Editing a minibinder against a Pseudomonadota orphan protein

The target is an orphan protein from Pseudomonadota, possibly a single domain of it, and the starting design is a 66-residue minibinder. All structures and outcomes here are computed, not measured.

Target: MELLHYLNERFITKSVLLAQTKATPQVLQALQEKGLMPHCSYRIALNIQCDSFFGEHNEDQALEYYAKGYTAWFGCISALSDESDAYALFSLRYKNALEQLKDAGHVLHSPQLNDDLDAHIEQEWQHFLSGTYGLCTHSGLPEDIAAKELAILEINQLIGQETLQPTQLKQLESAVNLLDSVSALFAPHERQRSSRHRLVDEVRRKYNLPAQ

Starting design: MSSSRRYGKLLRSLTPKELFLNFLYLYSHVIFESPEEARKAFREYLRENGFSEEEIKKVFRELGFD

This is the structural model for those sequences.
Amino acid sequence: MELLHYLNERFITKSVLLAQTKATPQVLQALQEKGLMPHCSYRIALNIQCDSFFGEHNEDQALEYYAKGYTAWFGCISALSDESDAYALFSLRYKNALEQLKDAGHVLHSPQLNDDLDAHIEQEWQHFLSGTYGLCTHSGLPEDIAAKELAILEINQLIGQETLQPTQLKQLESAVNLLDSVSALFAPHERQRSSRHRLVDEVRRKYNLPAQ
Amino acid sequence: MSSSRRYGKLLRSLTPKELFLNFLYLYSHVIFESPEEARKAFREYLRENGFSEEEIKKVFRELGFD
Repeated sequence: MELLHYLNERFITKSVLLAQTKATPQVLQALQEKGLMPHCSYRIALNIQCDSFFGEHNEDQALEYYAKGYTAWFGCISALSDESDAYALFSLRYKNALEQLKDAGHVLHSPQLNDDLDAHIEQEWQHFLSGTYGLCTHSGLPEDIAAKELAILEINQLIGQETLQPTQLKQLESAVNLLDSVSALFAPHERQRSSRHRLVDEVRRKYNLPAQ
Repeated sequence: MSSSRRYGKLLRSLTPKELFLNFLYLYSHVIFESPEEARKAFREYLRENGFSEEEIKKVFRELGFD
């Protein structure tokens, strides 16, 4: 079971999320319906045929897999007195992550990360809520989302140039390493079509960049 | 003036909501098992940053925590 091995290693099930947050299924569902808590990244339907000393047994199970960071997110939003402040918290964390990356040398003049940042974060919030960023980032949390977005834009800007100077190759290596660190590994059936394959693996190969 | 005193003055310029959201950002790595645990940690955070008990009570009242 390559898929289930990956999911059990890199994600948490709905059952584990509820246990860690001490939430009921109804509370989680209500937060998701209100647009305060993200949805699962994977929904799995299992048909189980068991043969043991006690004979044959068949059962069906449905599993939901969530990003590991969502336990901490639940804790934070549960403490809010005004539920509408969940987006404000997401936006604050996203912007602060970008500032820290700028201070670390990841300066990019893209409109999405500058003049149009507020509109861009609203789109990012929707992808966060849909479970997309739980699937494709390491934690599913705003800091990894911001870093992934910045790294992708930086890589695309650099590889769009005909030739790269030595300093630009070091910048490319740094951006690829950042993307690698905050991106999911992806499930086996997803990897060939993933941003990791395209922007980490293929870029390292094309530009002869060292692996981490 | 030390950077810690400048930070304390900056914190006092924030609204109670902004102050609490900034706290949640700084403690985003912590798993709070209940709202009460988060609010207890927030009270300690305010104390560590020089807020008096009267200031803390005002912040909590404005946030609806008590």

The binder's second helix lies against a mostly helical patch. Binder Lys17 forms a salt bridge with target Asp85, while binder Phe20, Leu21 and Leu24 together cover target Cys76, Ala79, Leu80 and Leu89. Binder Tyr25 rests on target Arg93 and Asn96 and hydrogen-bonds to Gln100. The binder's following loop, third helix and C-terminal end add further contacts. This design is the first baseline, and a candidate replaces the baseline only by scoring above it.

Candidate 1 combines F32S and R39F, and scores far below the baseline. Binder Phe32 grazes target Gly75, and binder Arg39 hydrogen-bonds to the backbone of target Ala79, which a phenyl ring cannot do. The candidate has no reliable placement on the target, so any explanation is an inference from the old contacts.

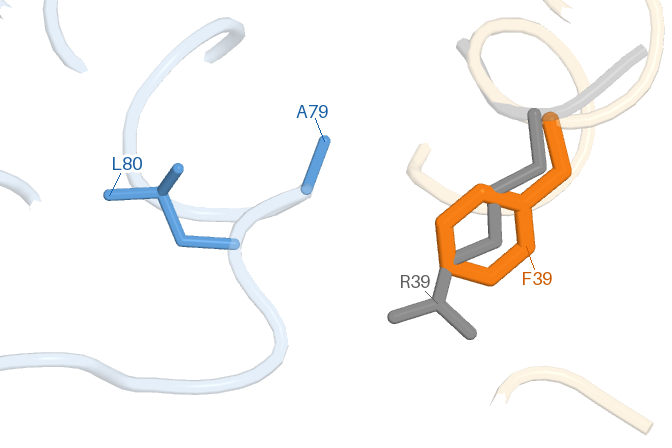
R39F overlaid on the baseline pose, with the old side chain gray, the new one orange, and target Ala79 and Leu80 blue. These views use one predicted model apiece and draw its polar contacts as dashes; a bond that most other predictions lack is treated as absent in the text.

Candidate 2, with L24Y and S28W, is a much poorer predicted binder. Binder Leu24 sits against target Cys76 and Leu89, and binder Ser28 brushes target Ala72, Arg93 and Glu143. No dependable pose emerges, perhaps because one or both rings lack room.

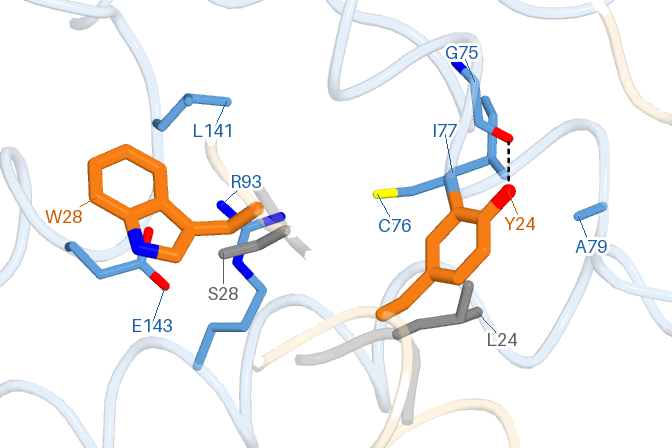
S28W and L24Y with target Cys76, Ala79, Arg93, Leu141 and Glu143.

Candidate 3 carries V30W, I31Q and F32N, and the modelled interface deteriorates sharply. Of these binder loop residues, Ile31 makes the firmest contact, on target Thr71 and Ala72. A polar glutamine may suit that spot poorly, but the pose is uncertain and the edits cannot be separated.

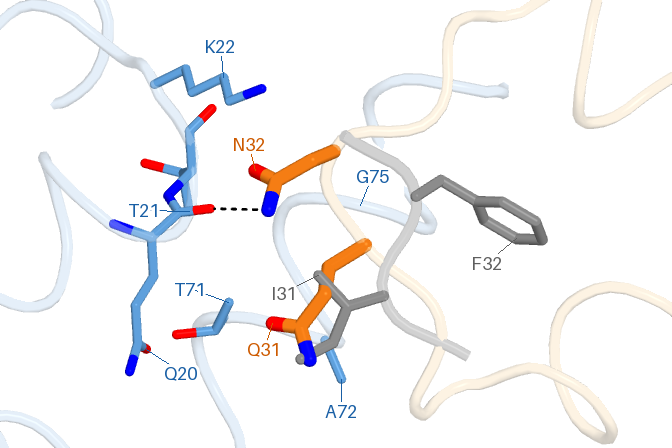
I31Q and F32N with target Lys22, Thr71, Ala72 and Gly75.

S28I, alone in candidate 4, is predicted to diminish binding. Its contacts are unresolved, but a branched hydrophobic side chain plausibly crowds the spot where the binder's small serine approaches the charged target residues Arg93 and Glu143.

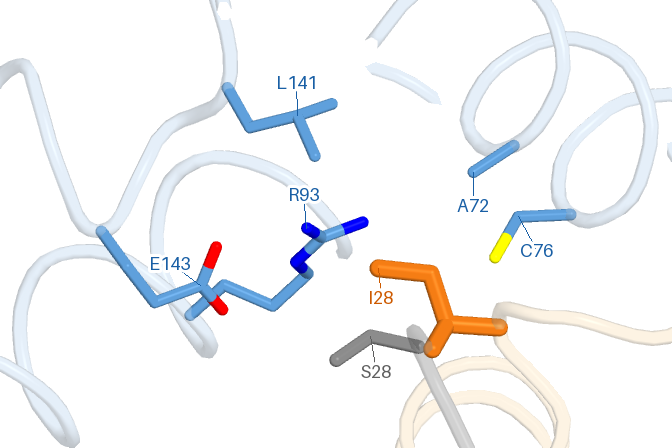
S28I with target Ala72, Cys76, Arg93, Leu141 and Glu143.

Candidate 5 brings L21F, Y25D and L63N, and scores below the baseline. It enlarges the side chain on target Leu89, removes the ring lying on target Arg93 and Asn96, and changes a residue whose backbone bonds to target Ser81. Without a trustworthy pose, any of these could be responsible.

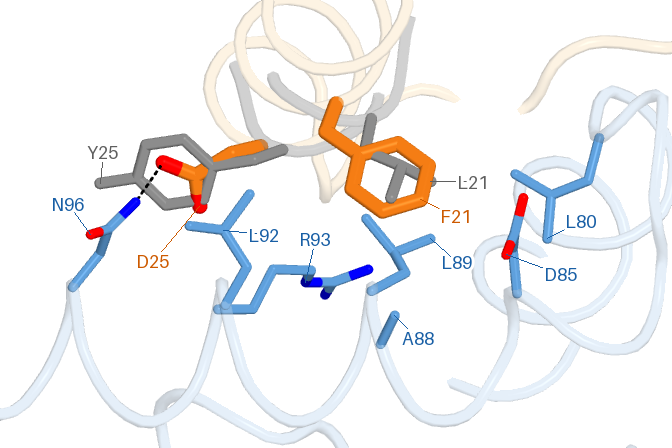
Y25D and L21F with target Asp85, Leu89, Leu92, Arg93 and Asn96.

In candidate 6, K17N and R39M are expected to reduce affinity greatly. Asparagine lacks the charge for a salt bridge to target Asp85, and methionine's side chain cannot donate a hydrogen bond to target Ala79. Either loss might explain why the binder finds no settled position.

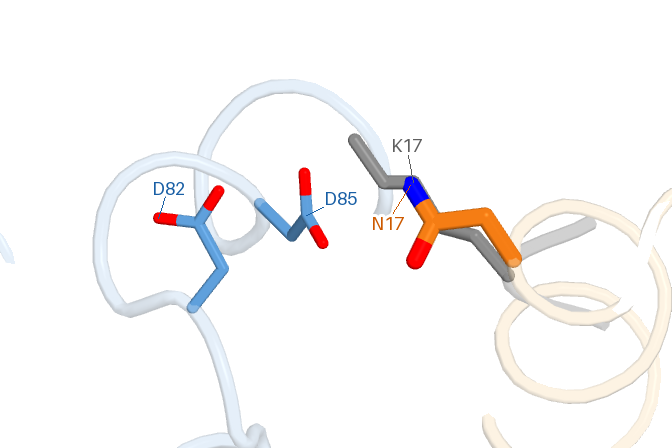
K17N overlaid on the baseline pose, with target Asp82 and Asp85.

Candidate 7, N22L, is a poorer predicted binder. Binder Asn22 only skims target Leu92, and although leucine would seem a natural partner there, the placement becomes unreliable. The contacts do not explain this result.

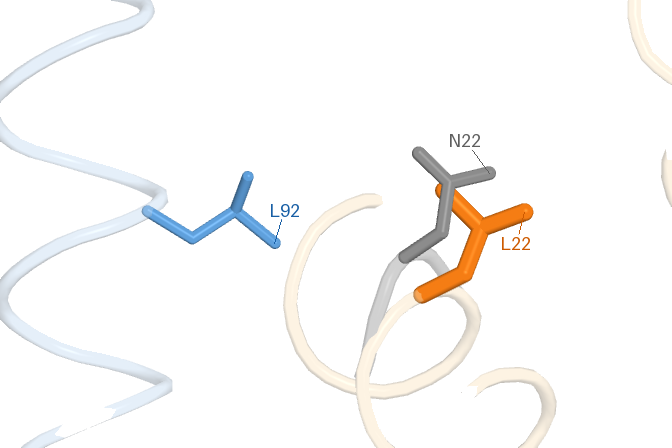
N22L with target Leu92.

With P35H, candidate 8 scores far below the baseline. Binder Pro35, in the third helix, rests on target Ser78. The new arrangement is uncertain; histidine may be too large there, or the helix may depend on proline's rigidity.

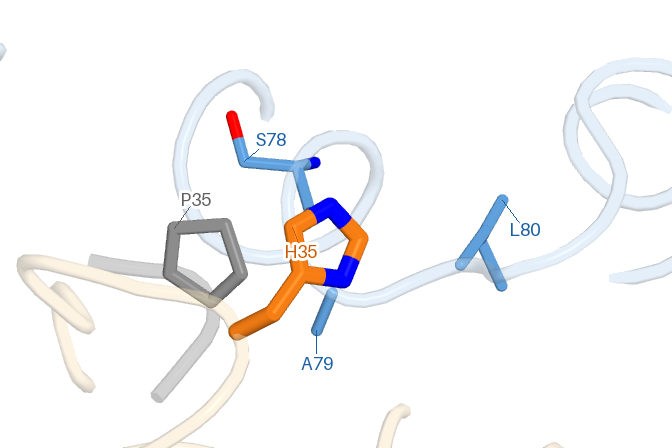
P35H with target Ser78, Ala79 and Leu80.

Candidate 9 introduces S28P and is predicted to diminish binding severely. It yields no clear pose. Proline restricts the backbone and removes its amide hydrogen, which may distort the binder loop as it passes target Ala72 and Arg93.

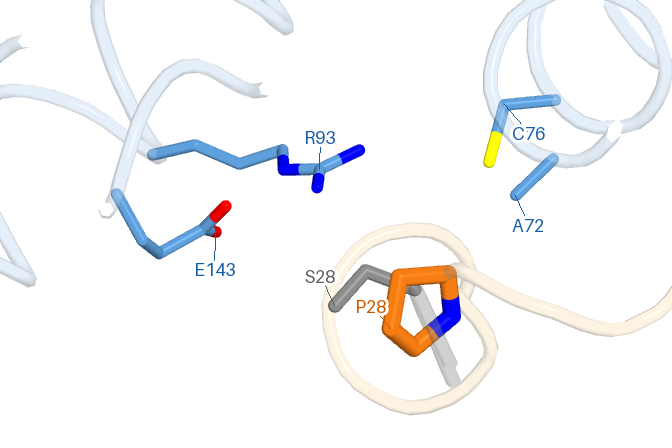
S28P with target Ala72, Cys76, Arg93 and Glu143.

K17E and Y25F make candidate 10 a much poorer predicted binder. In the baseline geometry, glutamate would face the like charge of target Asp85, and phenylalanine would lack the hydroxyl for bonding to target Gln100. Both are plausible costs, with no firm pose to distinguish them.

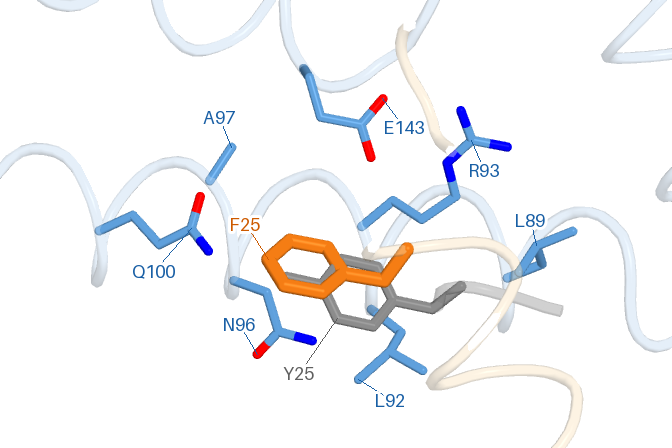
Y25F with target Leu92, Arg93, Asn96, Ala97 and Gln100.

Candidate 11 has R5S, Y25F and R39K, and the modelled interface deteriorates. Binder Arg5 has no lasting target contact, so suspicion falls on the missing tyrosine hydroxyl or on lysine's shorter reach toward target Ala79. Neither is isolated, and the placement is doubtful.

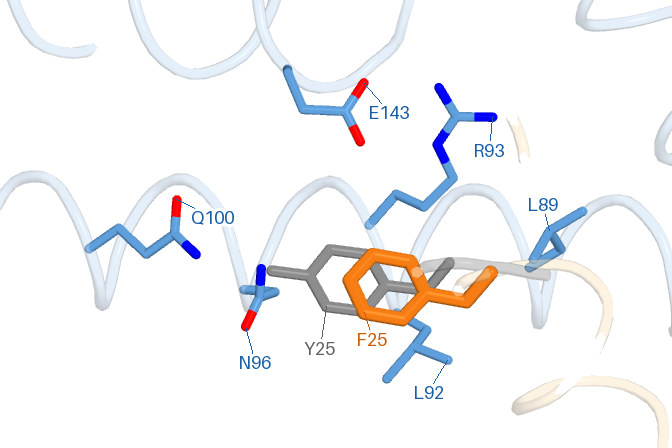
Y25F with target Leu89, Arg93, Asn96 and Gln100.

R39N by itself, in candidate 12, is expected to reduce affinity. The pose is unresolved, but asparagine is probably too short to reach the backbone of target Ala79, and it also favors a helix less than arginine does.

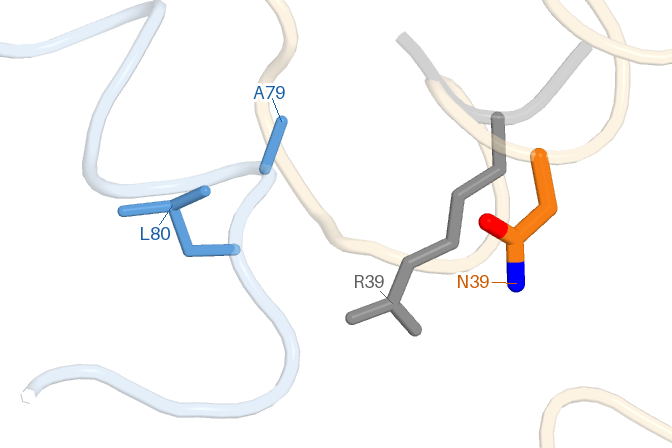
R39N with target Ala79 and Leu80.

Candidate 13 introduces S28G and scores above the baseline. Binder Gly28 stays in light contact with target Ala72 and Arg93, and trades target Glu143 for Cys76 and Leu141. Given the results with isoleucine, proline and the tryptophan-containing pair, this position seems to favor minimal bulk or a freer backbone. S28G is carried forward.

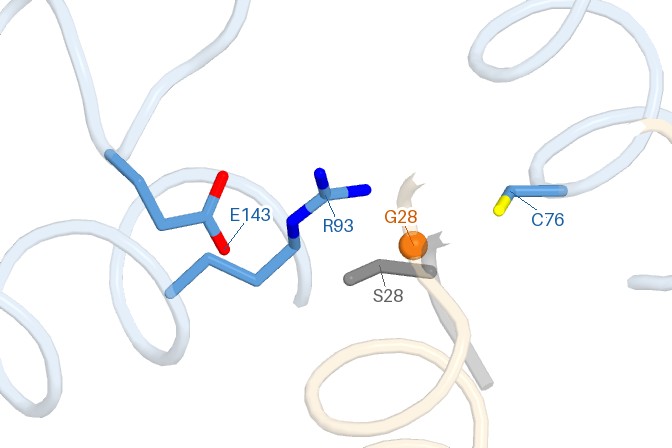
S28G with target Cys76, Arg93 and Glu143.

Candidate 14 adds F20L and K40R, and is predicted to boost binding. Binder Leu20 keeps the contact with target Leu80 but gives up Ala79, while binder position 40 has no steady contact before or after. Binder Leu24 now reaches target Leu80, and binder Leu63 and Phe65 settle against target Ser81. The hydrogen bonds from binder Arg39 to target Ala79 and from the binder Leu63 backbone to target Ser81 disappear, so neither looks essential here. The smaller leucine may allow closer seating, though neither edit is tested alone. Both join the baseline.

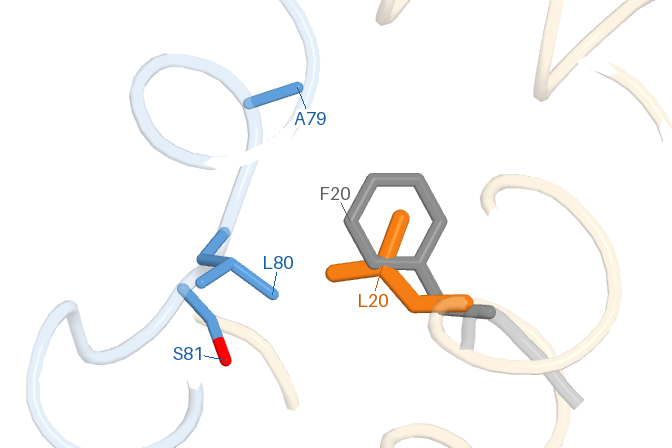
F20L with target Ala79, Leu80 and Ser81.

Candidate 15, with K17S, V30A and L63V, scores far below this baseline. Serine cannot keep the salt bridge to target Asp85, and the other edits shorten side chains near target Ala72 and Ser81. The pose is unreliable, but every candidate that replaces binder Lys17 falls steeply, which suggests, without isolating it, that the charge matters.

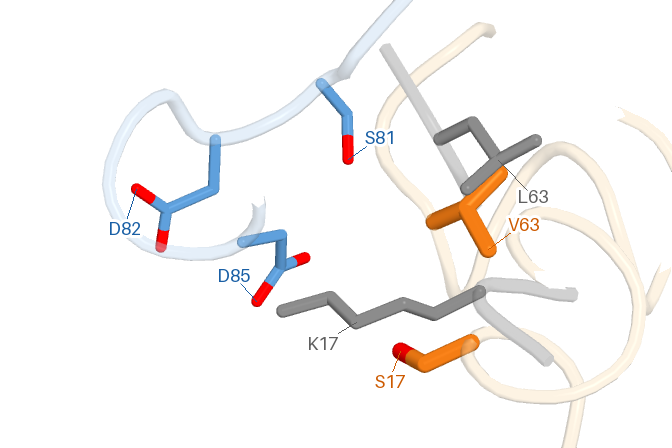
K17S and L63V with target Ser81, Asp82 and Asp85.

Y25K, H29Y and F65Y, together in candidate 16, are expected to reduce affinity. Binder Lys25 lies along target Leu92, Arg93 and Asn96 but lacks tyrosine's bond to Gln100. Binder Tyr29 keeps histidine's contact with target Leu141 and adds a hydrogen bond to Glu143, while binder Tyr65 stays on target Ser81 and bonds to the Ala79 backbone. Losing the ring and hydroxyl at position 25, and placing a positive charge beside target Arg93, may outweigh these gains.

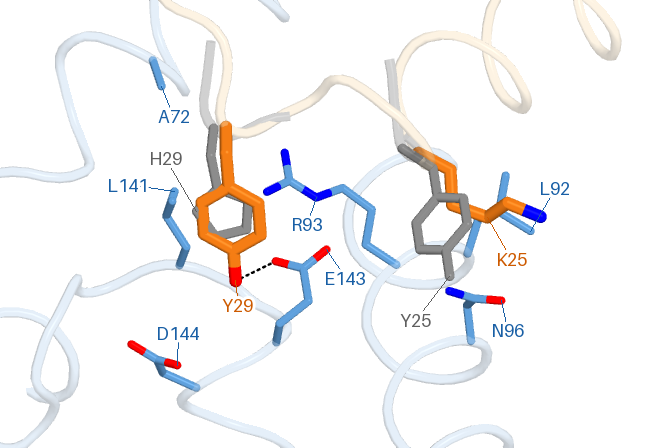
Y25K and H29Y with target Leu92, Arg93, Asn96, Leu141 and Glu143.

Candidate 17 carries G8A, L14M and E37D, and the modelled interface improves. None of these binder positions touches the target consistently before or after, so contacts do not explain the gain. Alanine might steady the first helix, but its share is unknown. All three edits are kept.

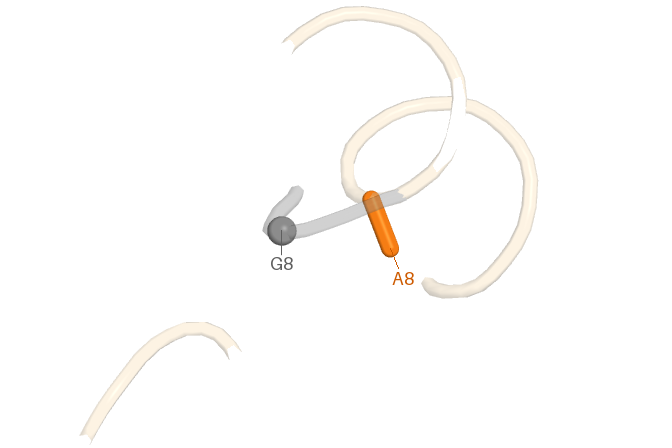
G8A, with no target residue close enough to be drawn.

Candidate 17 is the best design overall and a far better predicted binder than the start. It carries G8A, L14M, F20L, S28G, E37D and K40R.

Final design: MSSSRRYAKLLRSMTPKELLLNFLYLYGHVIFESPEDARRAFREYLRENGFSEEEIKKVFRELGFD

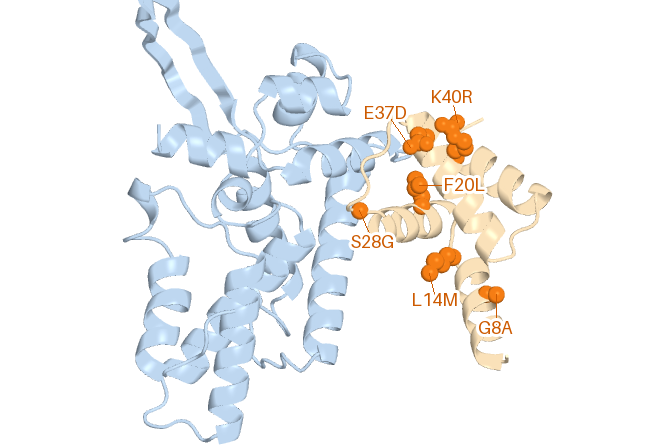
The final complex, with the target pale blue, the binder pale orange and side chains that differ from the start as orange spheres.

For this target, the predictions favor a helix with a leucine face. In the confidently modelled final interface, binder Leu20, Leu21 and Leu24 cover target Cys76, Ala79, Leu80 and Leu89. Around that face, they favor a positive side chain at binder position 17 for target Asp85, and a tyrosine at 25 to lie on target Arg93 and Asn96 and bond to Gln100. In the binder loop, glycine is preferred at 28, where the backbone now hydrogen-bonds to target Arg93. Binder His29 on target Leu141 and Glu143, binder Ile31 on target Thr71 and Ala72, and the hydrophobic binder Leu63 and Phe65 on target Ser81 complete the interface.

Single edits argue against isoleucine or proline at binder position 28, leucine at 22, histidine at 35 and asparagine at 39. Combined edits argue, less directly, against removing or reversing the charge at 17, replacing Tyr25, putting large rings at 24 and 28, or making positions 31 and 32 polar.